A glycine closed the sequence of the target, a DUF5615 domain-containing protein from Endozoicomonas, and marked the end of the strand along which a 76-residue minibinder was modelled to lie. All structures and binding changes described here came from computer prediction, and none was measured in the laboratory.

Target sequence: MMLLLDENLSPKLVARINNTYPGSLHVLHSKLDNSPDIEIWCYAKKHQMTIVTKDKDFLHYATQYGYPPKLVYLTTGNVKLAVIESILVENEAIIKSFIKRDEGVLKIG

Starting binder: GPLARPIFHLLIGPRRDADGRPVRAYRLIYRDAYGVVRTYHARRYVDDEDESDDDAIRRLLRRVPNNADLVRRVFA

Structure prediction before any mutation:
């Protein structure tokens, strides 16, 4: 189960969540950090990754295009890296269940 | 001791009604400050010109007691 972390999340987060979500990438590590959001969306679809973001543009894509890819949308605002890590780790069960279920968007807050 | 942090999970996905018409389903799982977990559901017909996704979500959230903070957080 692989997450694709949007540019508004720290790339350092990948190493911190690796035990919970092995194979996860940041857009920087995928050379997508200068790409339009639609290219990031298409990359996640192609590689069967779940996008994690705070950016409402991806929420609009999820509404318009459906899934795949699935979208985890964080409503936390500007919080420290450790808070984001804790959200993803502590909500592992609901996120992994959501990826298997017939839902396209999970908002967490 | 530390207070329980309120947490919400809002799941959105396609469904069909009993007649096979496409709907958008919203499922809210909300844990309040006392740790009480409740689940709320709403549906919206995809072709309803008078109700947006935000309208359906607000309708769902109105069922939650003392919902002002939850509304701000869901739409943050």
């Amino acid at each position: 189960m692989m997450l694709l972390l949007d540019e508004n999340l720290s790339p350092k987060l990948v190493a911190r969540i690796n035990n919970t979500y092995p194979g996860s990438l940041h857009v920087l590590h995928s050379k997508l950090d200068n790409s339009p959001d639609i290219e990031i969306w298409c990359y996640a679809k192609k590689h069967q990754m779940t996008i994690v973001t705070k950016d409402k543009d991806f929420l609009h894509y999820a509404t318009q295009y459906g899934y795949p890819p699935k979208l985890v949308y964080l409503t936390t605002g500007n919080v420290k890296l450790a808070v984001i890590e804790s959200i993803l780790v502590e909500n592992e069960a609901i996120i992994k269940s959501f990826i298997k279920r017939d839902e396209g968007v999970l908002k967490i807050g | 001791g530390p207070l329980a942090r309120p947490i919400f999970h809002l799941l959105i996905g396609p469904r069909r009604d009993a007649d096979g018409r496409p709907v958008r389903a919203y499922r809210l799982i909300y844990r309040d400050a006392y740790g009480v977990v409740r689940t709320y559901h709403a549906r919206r017909y995809v072709d309803d010109e008078d109700e947006s996704d935000d309208d359906a979500i607000r309708r769902l959230l109105r069922r939650v007691p003392n919902n002002a903070d939850l509304v701000r957080r869901v739409f943050a």

The binder's first strand paired with the target's last through backbone hydrogen bonds, running from binder F8, L10 and I12 to target G109, K107, and G104 with V105, respectively. Between these residues, binder H9 and L11 reached toward target I94 and F98 on a helix. Binder R15 and R27 formed salt bridges with E103 in a target loop, close to the like charge of target R101. Each mutant was made from, and compared with, the current lead, which at first was the starting binder.

## Mutant 1: F8D

The change F8D was predicted to weaken binding greatly. Binder F8 had rested against target T75, K107, I108 and G109, whereas the mutant could not be placed reliably. A short, charged aspartate probably could not cover the same surface and would be costly to shield from water.

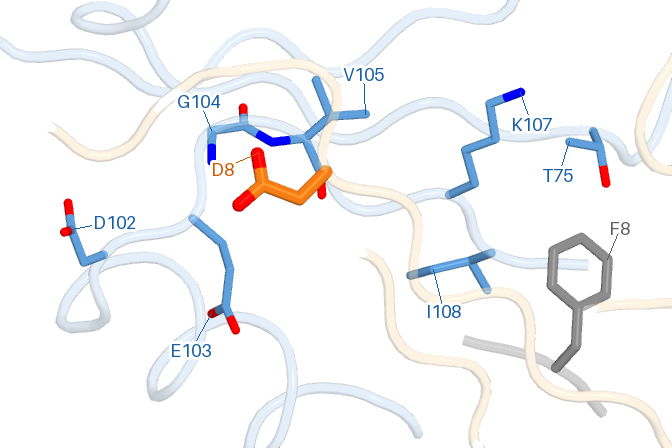
F8D laid onto the earlier pose, with the old side chain gray, the new one orange and target residues, including T75, K107 and I108, blue. These views use one predicted model apiece and draw its polar contacts as dashes; only those that persist from model to model count as bonds in the text.

## Mutant 2: F8Q and F75E

Together, F8Q and F75E sharply weakened predicted binding. No dependable arrangement of the complex emerged. Glutamine removed the ring from binder position 8, while glutamate added charge in the second helix, where the backbone of binder F75 had bonded to target K56. Their effects could not be separated.

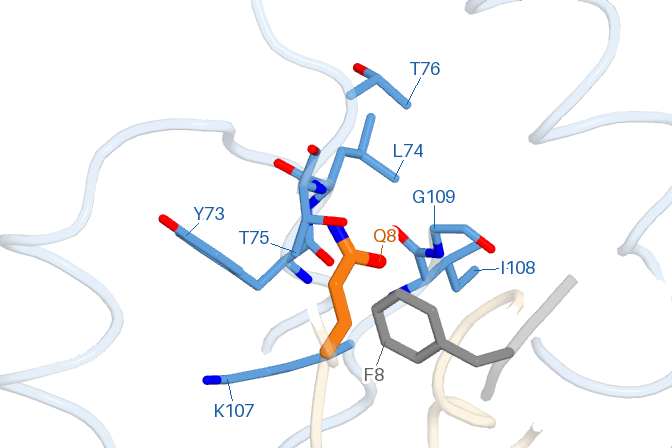
F8Q superimposed on the earlier pose, near target Y73, T75, K107 and G109.

## Mutant 3: F8I and A76R

Much weaker binding was also predicted for F8I with A76R. The binder's terminal A76 had only grazed target K56, Y73 and T75, and the mutant's placement was uncertain. Hydrophobicity alone may have been insufficient at position 8, although the new arginine could have contributed.

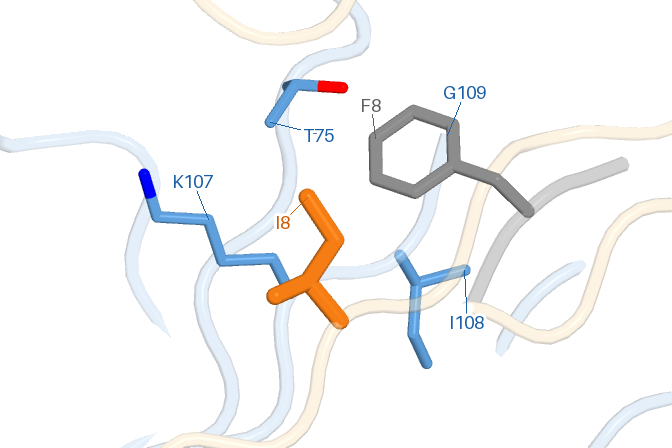
F8I laid onto the earlier pose beside target T75, K107, I108 and G109.

## Mutant 4: I12V and A76L

The pair I12V and A76L was predicted to weaken binding. Binder I12 had lain against target V105 and shared backbone bonds with G104 and V105, but V12 only brushed target D102 and E103, and binder L76 scarcely reached target T75. The binder shifted, and its F8 lost both its packing against target T75 and K107 and its bond to G109. The strand pairing thus seemed to loosen at both ends, though neither change was tested alone.

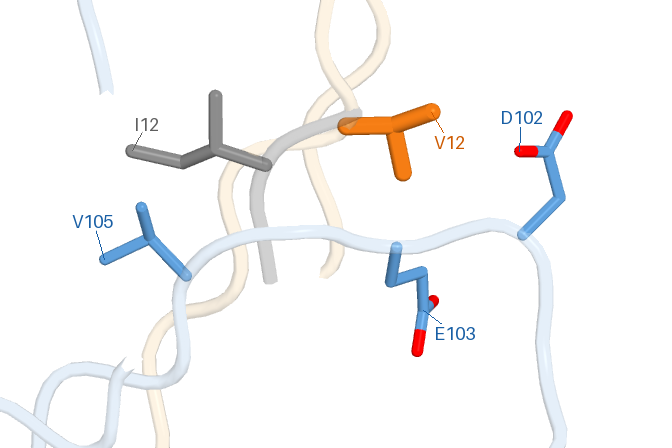
I12V with target D102, E103 and V105.

## Mutant 5: F8Y

F8Y left predicted binding about the same. Tyrosine kept the packing against target K107, I108 and G109 and the backbone bond to G109, and it formed a hydrogen bond with T75. Binder H9 also settled against target N91 and L106. The retained ring apparently sufficed, but the added contacts brought no clear benefit, and the starting binder remained the current lead.

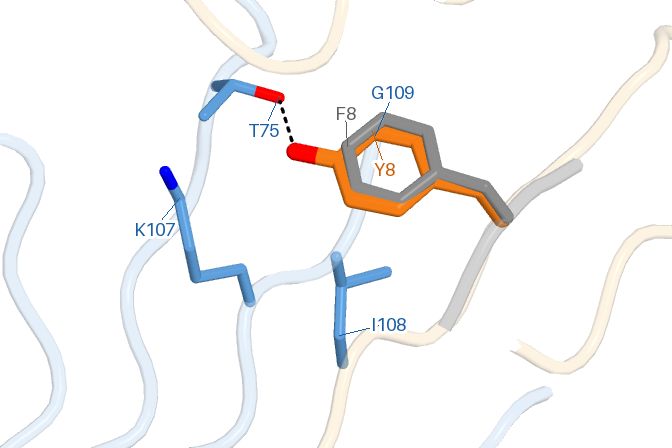
F8Y among target T75, K107, I108 and G109.

## Mutant 6: L11F and D19R

Combining L11F with D19R was predicted to strengthen binding. Binder L11 had contacted target F98, E103 and L106, and phenylalanine kept these partners while extending to I94. Position 19, in a binder loop, had no lasting contact before or after. Fuller coverage of the largely hydrophobic patch was therefore the likelier explanation, and both changes were carried forward.

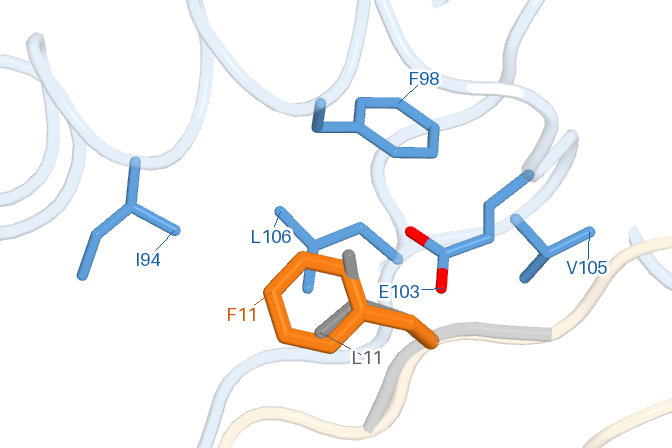
L11F beside target I94, F98, E103 and L106.

## Mutant 7: F11L and D32N

Predicted binding weakened with F11L and D32N. Restoring leucine gave up the contact with target I94, while position 32, on the binder's second strand, made no stable contact in either form. Because binder R19 was still present, the result supported a role for the ring at position 11, without excluding an effect of D32N.

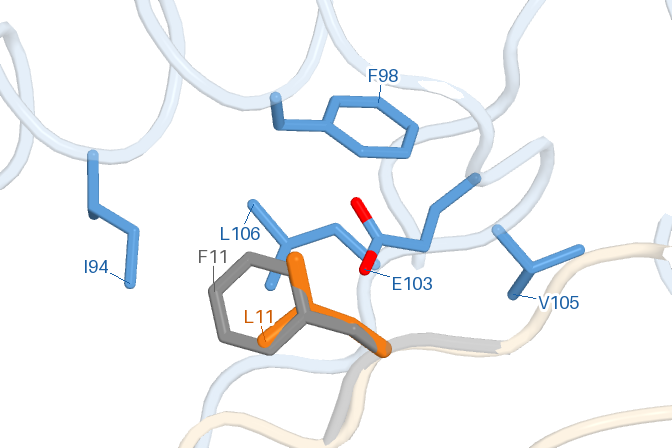
F11L beside target I94, F98, E103 and L106.

## Mutant 8: F8Y

On the lead carrying F11, F8Y made no appreciable difference to predicted binding. Tyrosine again exchanged packing against target T75 for a hydrogen bond, and the backbone of binder V74 gained a bond to target K107. The two aromatic residues appeared interchangeable here, and phenylalanine was retained.

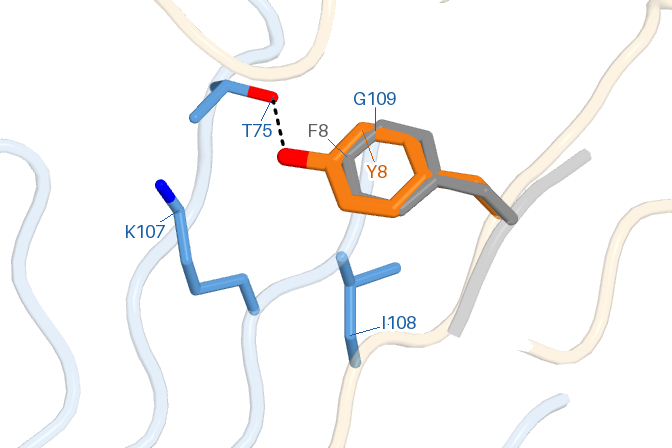
F8Y with target T75, K107, I108 and G109.

## Mutant 9: D48N and R63Q

The changes D48N and R63Q were predicted to strengthen binding, and both entered the current lead. Each replaced a charged side chain with a neutral amide, in a binder loop and the first helix, respectively. Neither position engaged the target consistently before or after, so the contacts did not explain the gain.

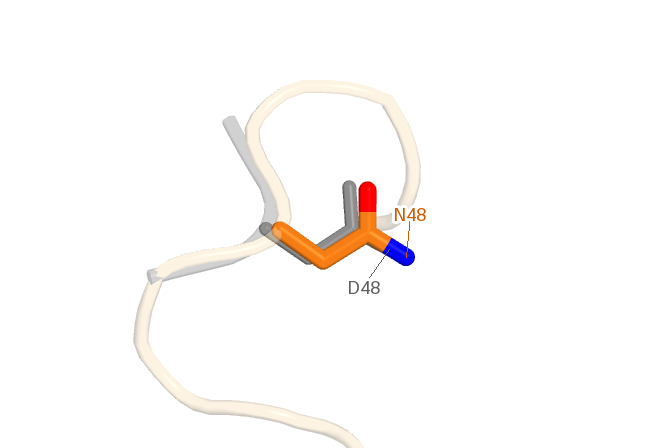
D48N, with no target residue near enough to be drawn.

## Mutant 10: I7Y and H9T

Introducing I7Y and H9T into the first strand weakened predicted binding. Binder H9 had hydrogen-bonded to target N91 and lain against I94, L106 and I108, of which threonine kept only L106. Binder Y7 took over the bond to N91 and leaned on target I108 and G109, where isoleucine had merely skimmed G109. These new contacts apparently did not make up for the histidine's reach across the helix and strand.

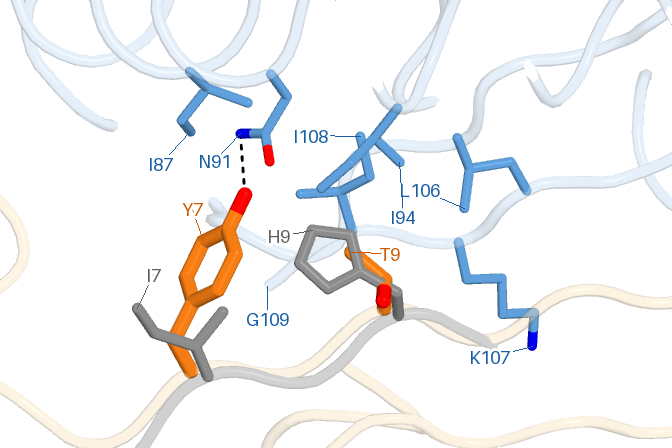
I7Y and H9T with target N91, I94, L106, I108 and G109.

## Mutant 11: F8L and R27F

F8L with R27F was predicted to weaken binding severely. The mutant had no trustworthy placement from which to read contacts. It lacked both the ring that had faced target T75 and K107 and the second-strand charge that had paired with target E103, and either loss could have mattered.

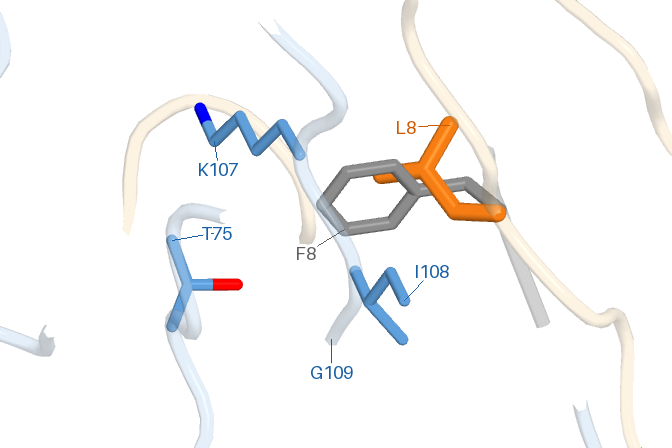
F8L near target T75, K107, I108 and G109.

## Mutant 12: I7T and R27E

Predicted binding was essentially unchanged by I7T and R27E, and the mutant was set aside. Binder T7, like isoleucine, only brushed target G109. Reversing the charge at binder position 27 moved its salt bridge from target E103 to R101, showing that this loop offered a partner for either sign. Binder F11 also met target R101, and the backbone of binder A76 bonded to target Y73.

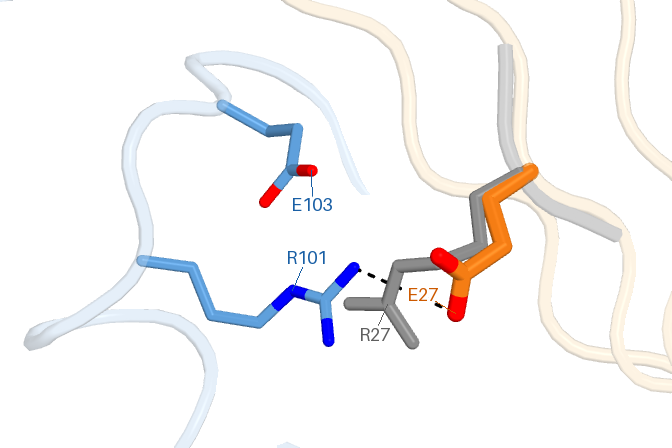
R27E with target R101 and E103.

## Mutant 13: G13H

The single change G13H greatly weakened predicted binding. This first-strand glycine had made glancing contact with target D102, E103 and G104. Histidine pressed against E103, and binder R15 lost its salt bridge to that residue and moved away from target R101. The absence of a side chain probably allowed the strand to sit close to the target loop.

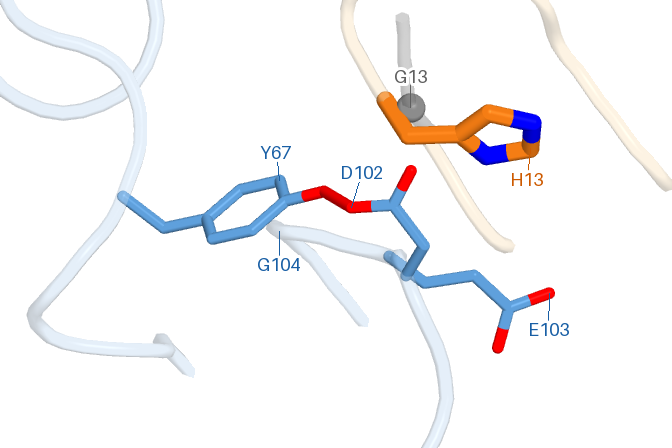
G13H beside target Y67, D102, E103 and G104.

## Mutant 14: R15E and V74L

With R15E and V74L, predicted binding stayed about level, and neither change was kept. Binder E15 lost the arginine's bonds to target E103 and the D102 backbone, but also its proximity to the positive R101, which may have offset the cost. Binder L74 remained peripheral, near target K107. Elsewhere, binder R24 gained a hydrogen bond to target T63, while binder R73 lost its backbone bond to target T75.

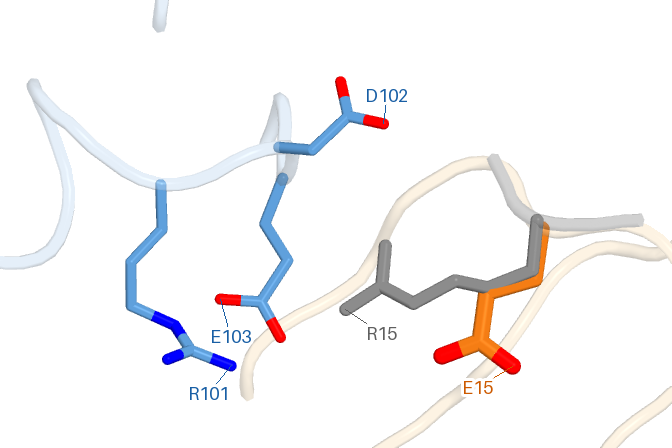
R15E with target R101, D102 and E103.

## Mutant 15: I7T

On its own, I7T was predicted to strengthen binding, and it joined the current lead. Contact with target G109 remained faint, but the backbone of binder A76 again bonded to target Y73. Threonine suits strands and tolerates exposure to water, although the local contacts did not explain the gain. Comparison with mutant 12 suggested that R27E had cancelled this benefit.

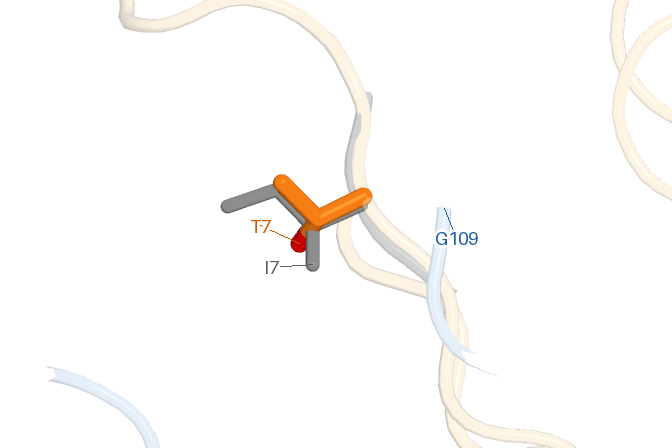
I7T next to target G109.

## Mutant 16: F8Y and F11Q

Pairing F8Y with F11Q was predicted to weaken binding drastically. The complex could no longer be modelled with confidence. Since tyrosine had been tolerated in earlier leads, the likelier cause was glutamine, a polar replacement for the ring that had covered target I94, F98 and L106.

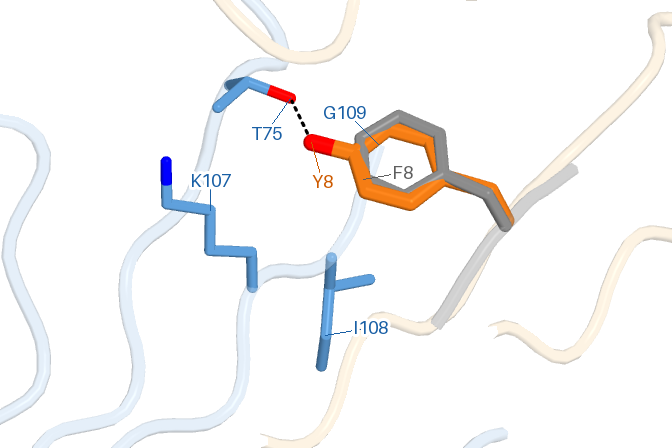
F8Y near target T75, K107, I108 and G109.

## Mutant 17: F8T and R15N

F8T and R15N together weakened predicted binding. Binder T8 kept the backbone pairing with target G109 and added a side-chain bond to it, but lost the ring's packing. Binder N15 no longer held the target loop, and the backbone bonds from binder F75 and A76 to target K56 and Y73 disappeared. The extra bond to G109 may help explain why this mutant suffered less than the others without a ring at position 8.

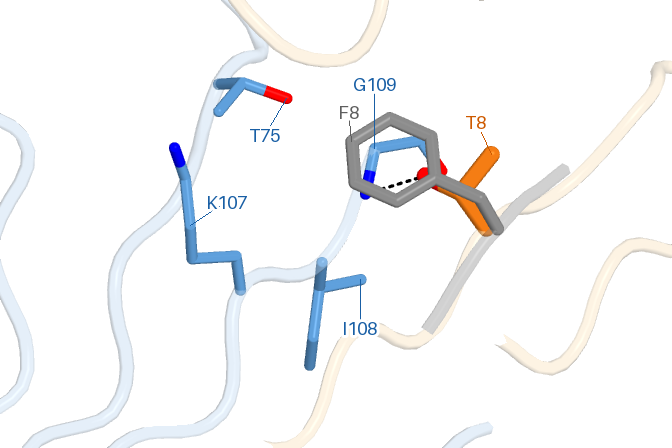
F8T with target T75, K107, I108 and G109.

## The resulting design

The best design was mutant 15, which carried I7T, L11F, D19R, D48N and R63Q and was predicted to bind far more strongly than the starting binder.

Final binder: GPLARPTFHLFIGPRRDARGRPVRAYRLIYRDAYGVVRTYHARRYVDNEDESDDDAIRRLLRQVPNNADLVRRVFA

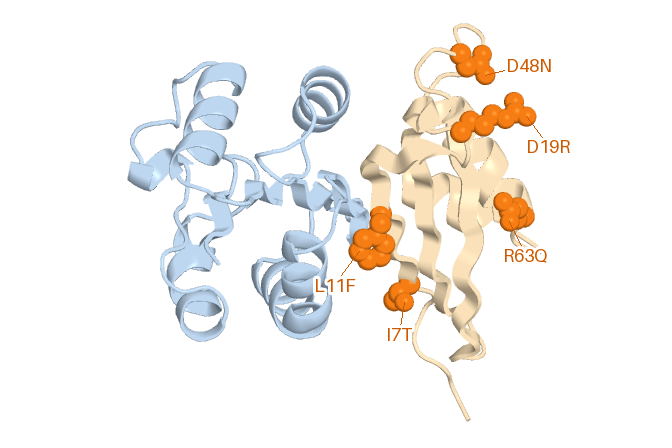
The final complex, with the target pale blue, the binder pale orange and the side chains that differ from the start as orange spheres.

The predictions favored a binder strand paired with the target's last strand through binder positions 8, 10 and 12. They favored phenylalanine or tyrosine at position 8, beside target T75 and K107, and phenylalanine at position 11, over target I94, F98 and L106. Histidine at 9 and isoleucine at 12 appeared worth keeping, although each was replaced only alongside another change. Glycine suited position 13, next to the target loop, and threonine was preferred to isoleucine at 7.

Charge requirements near target R101 and E103 were looser: the best design kept arginines at binder positions 15 and 27, but mutants containing either reversal matched their lead. The predictions argued against a non-aromatic residue at binder position 8, a smaller or polar residue at 11, added bulk at 13, and changes that disturbed the backbone pairing.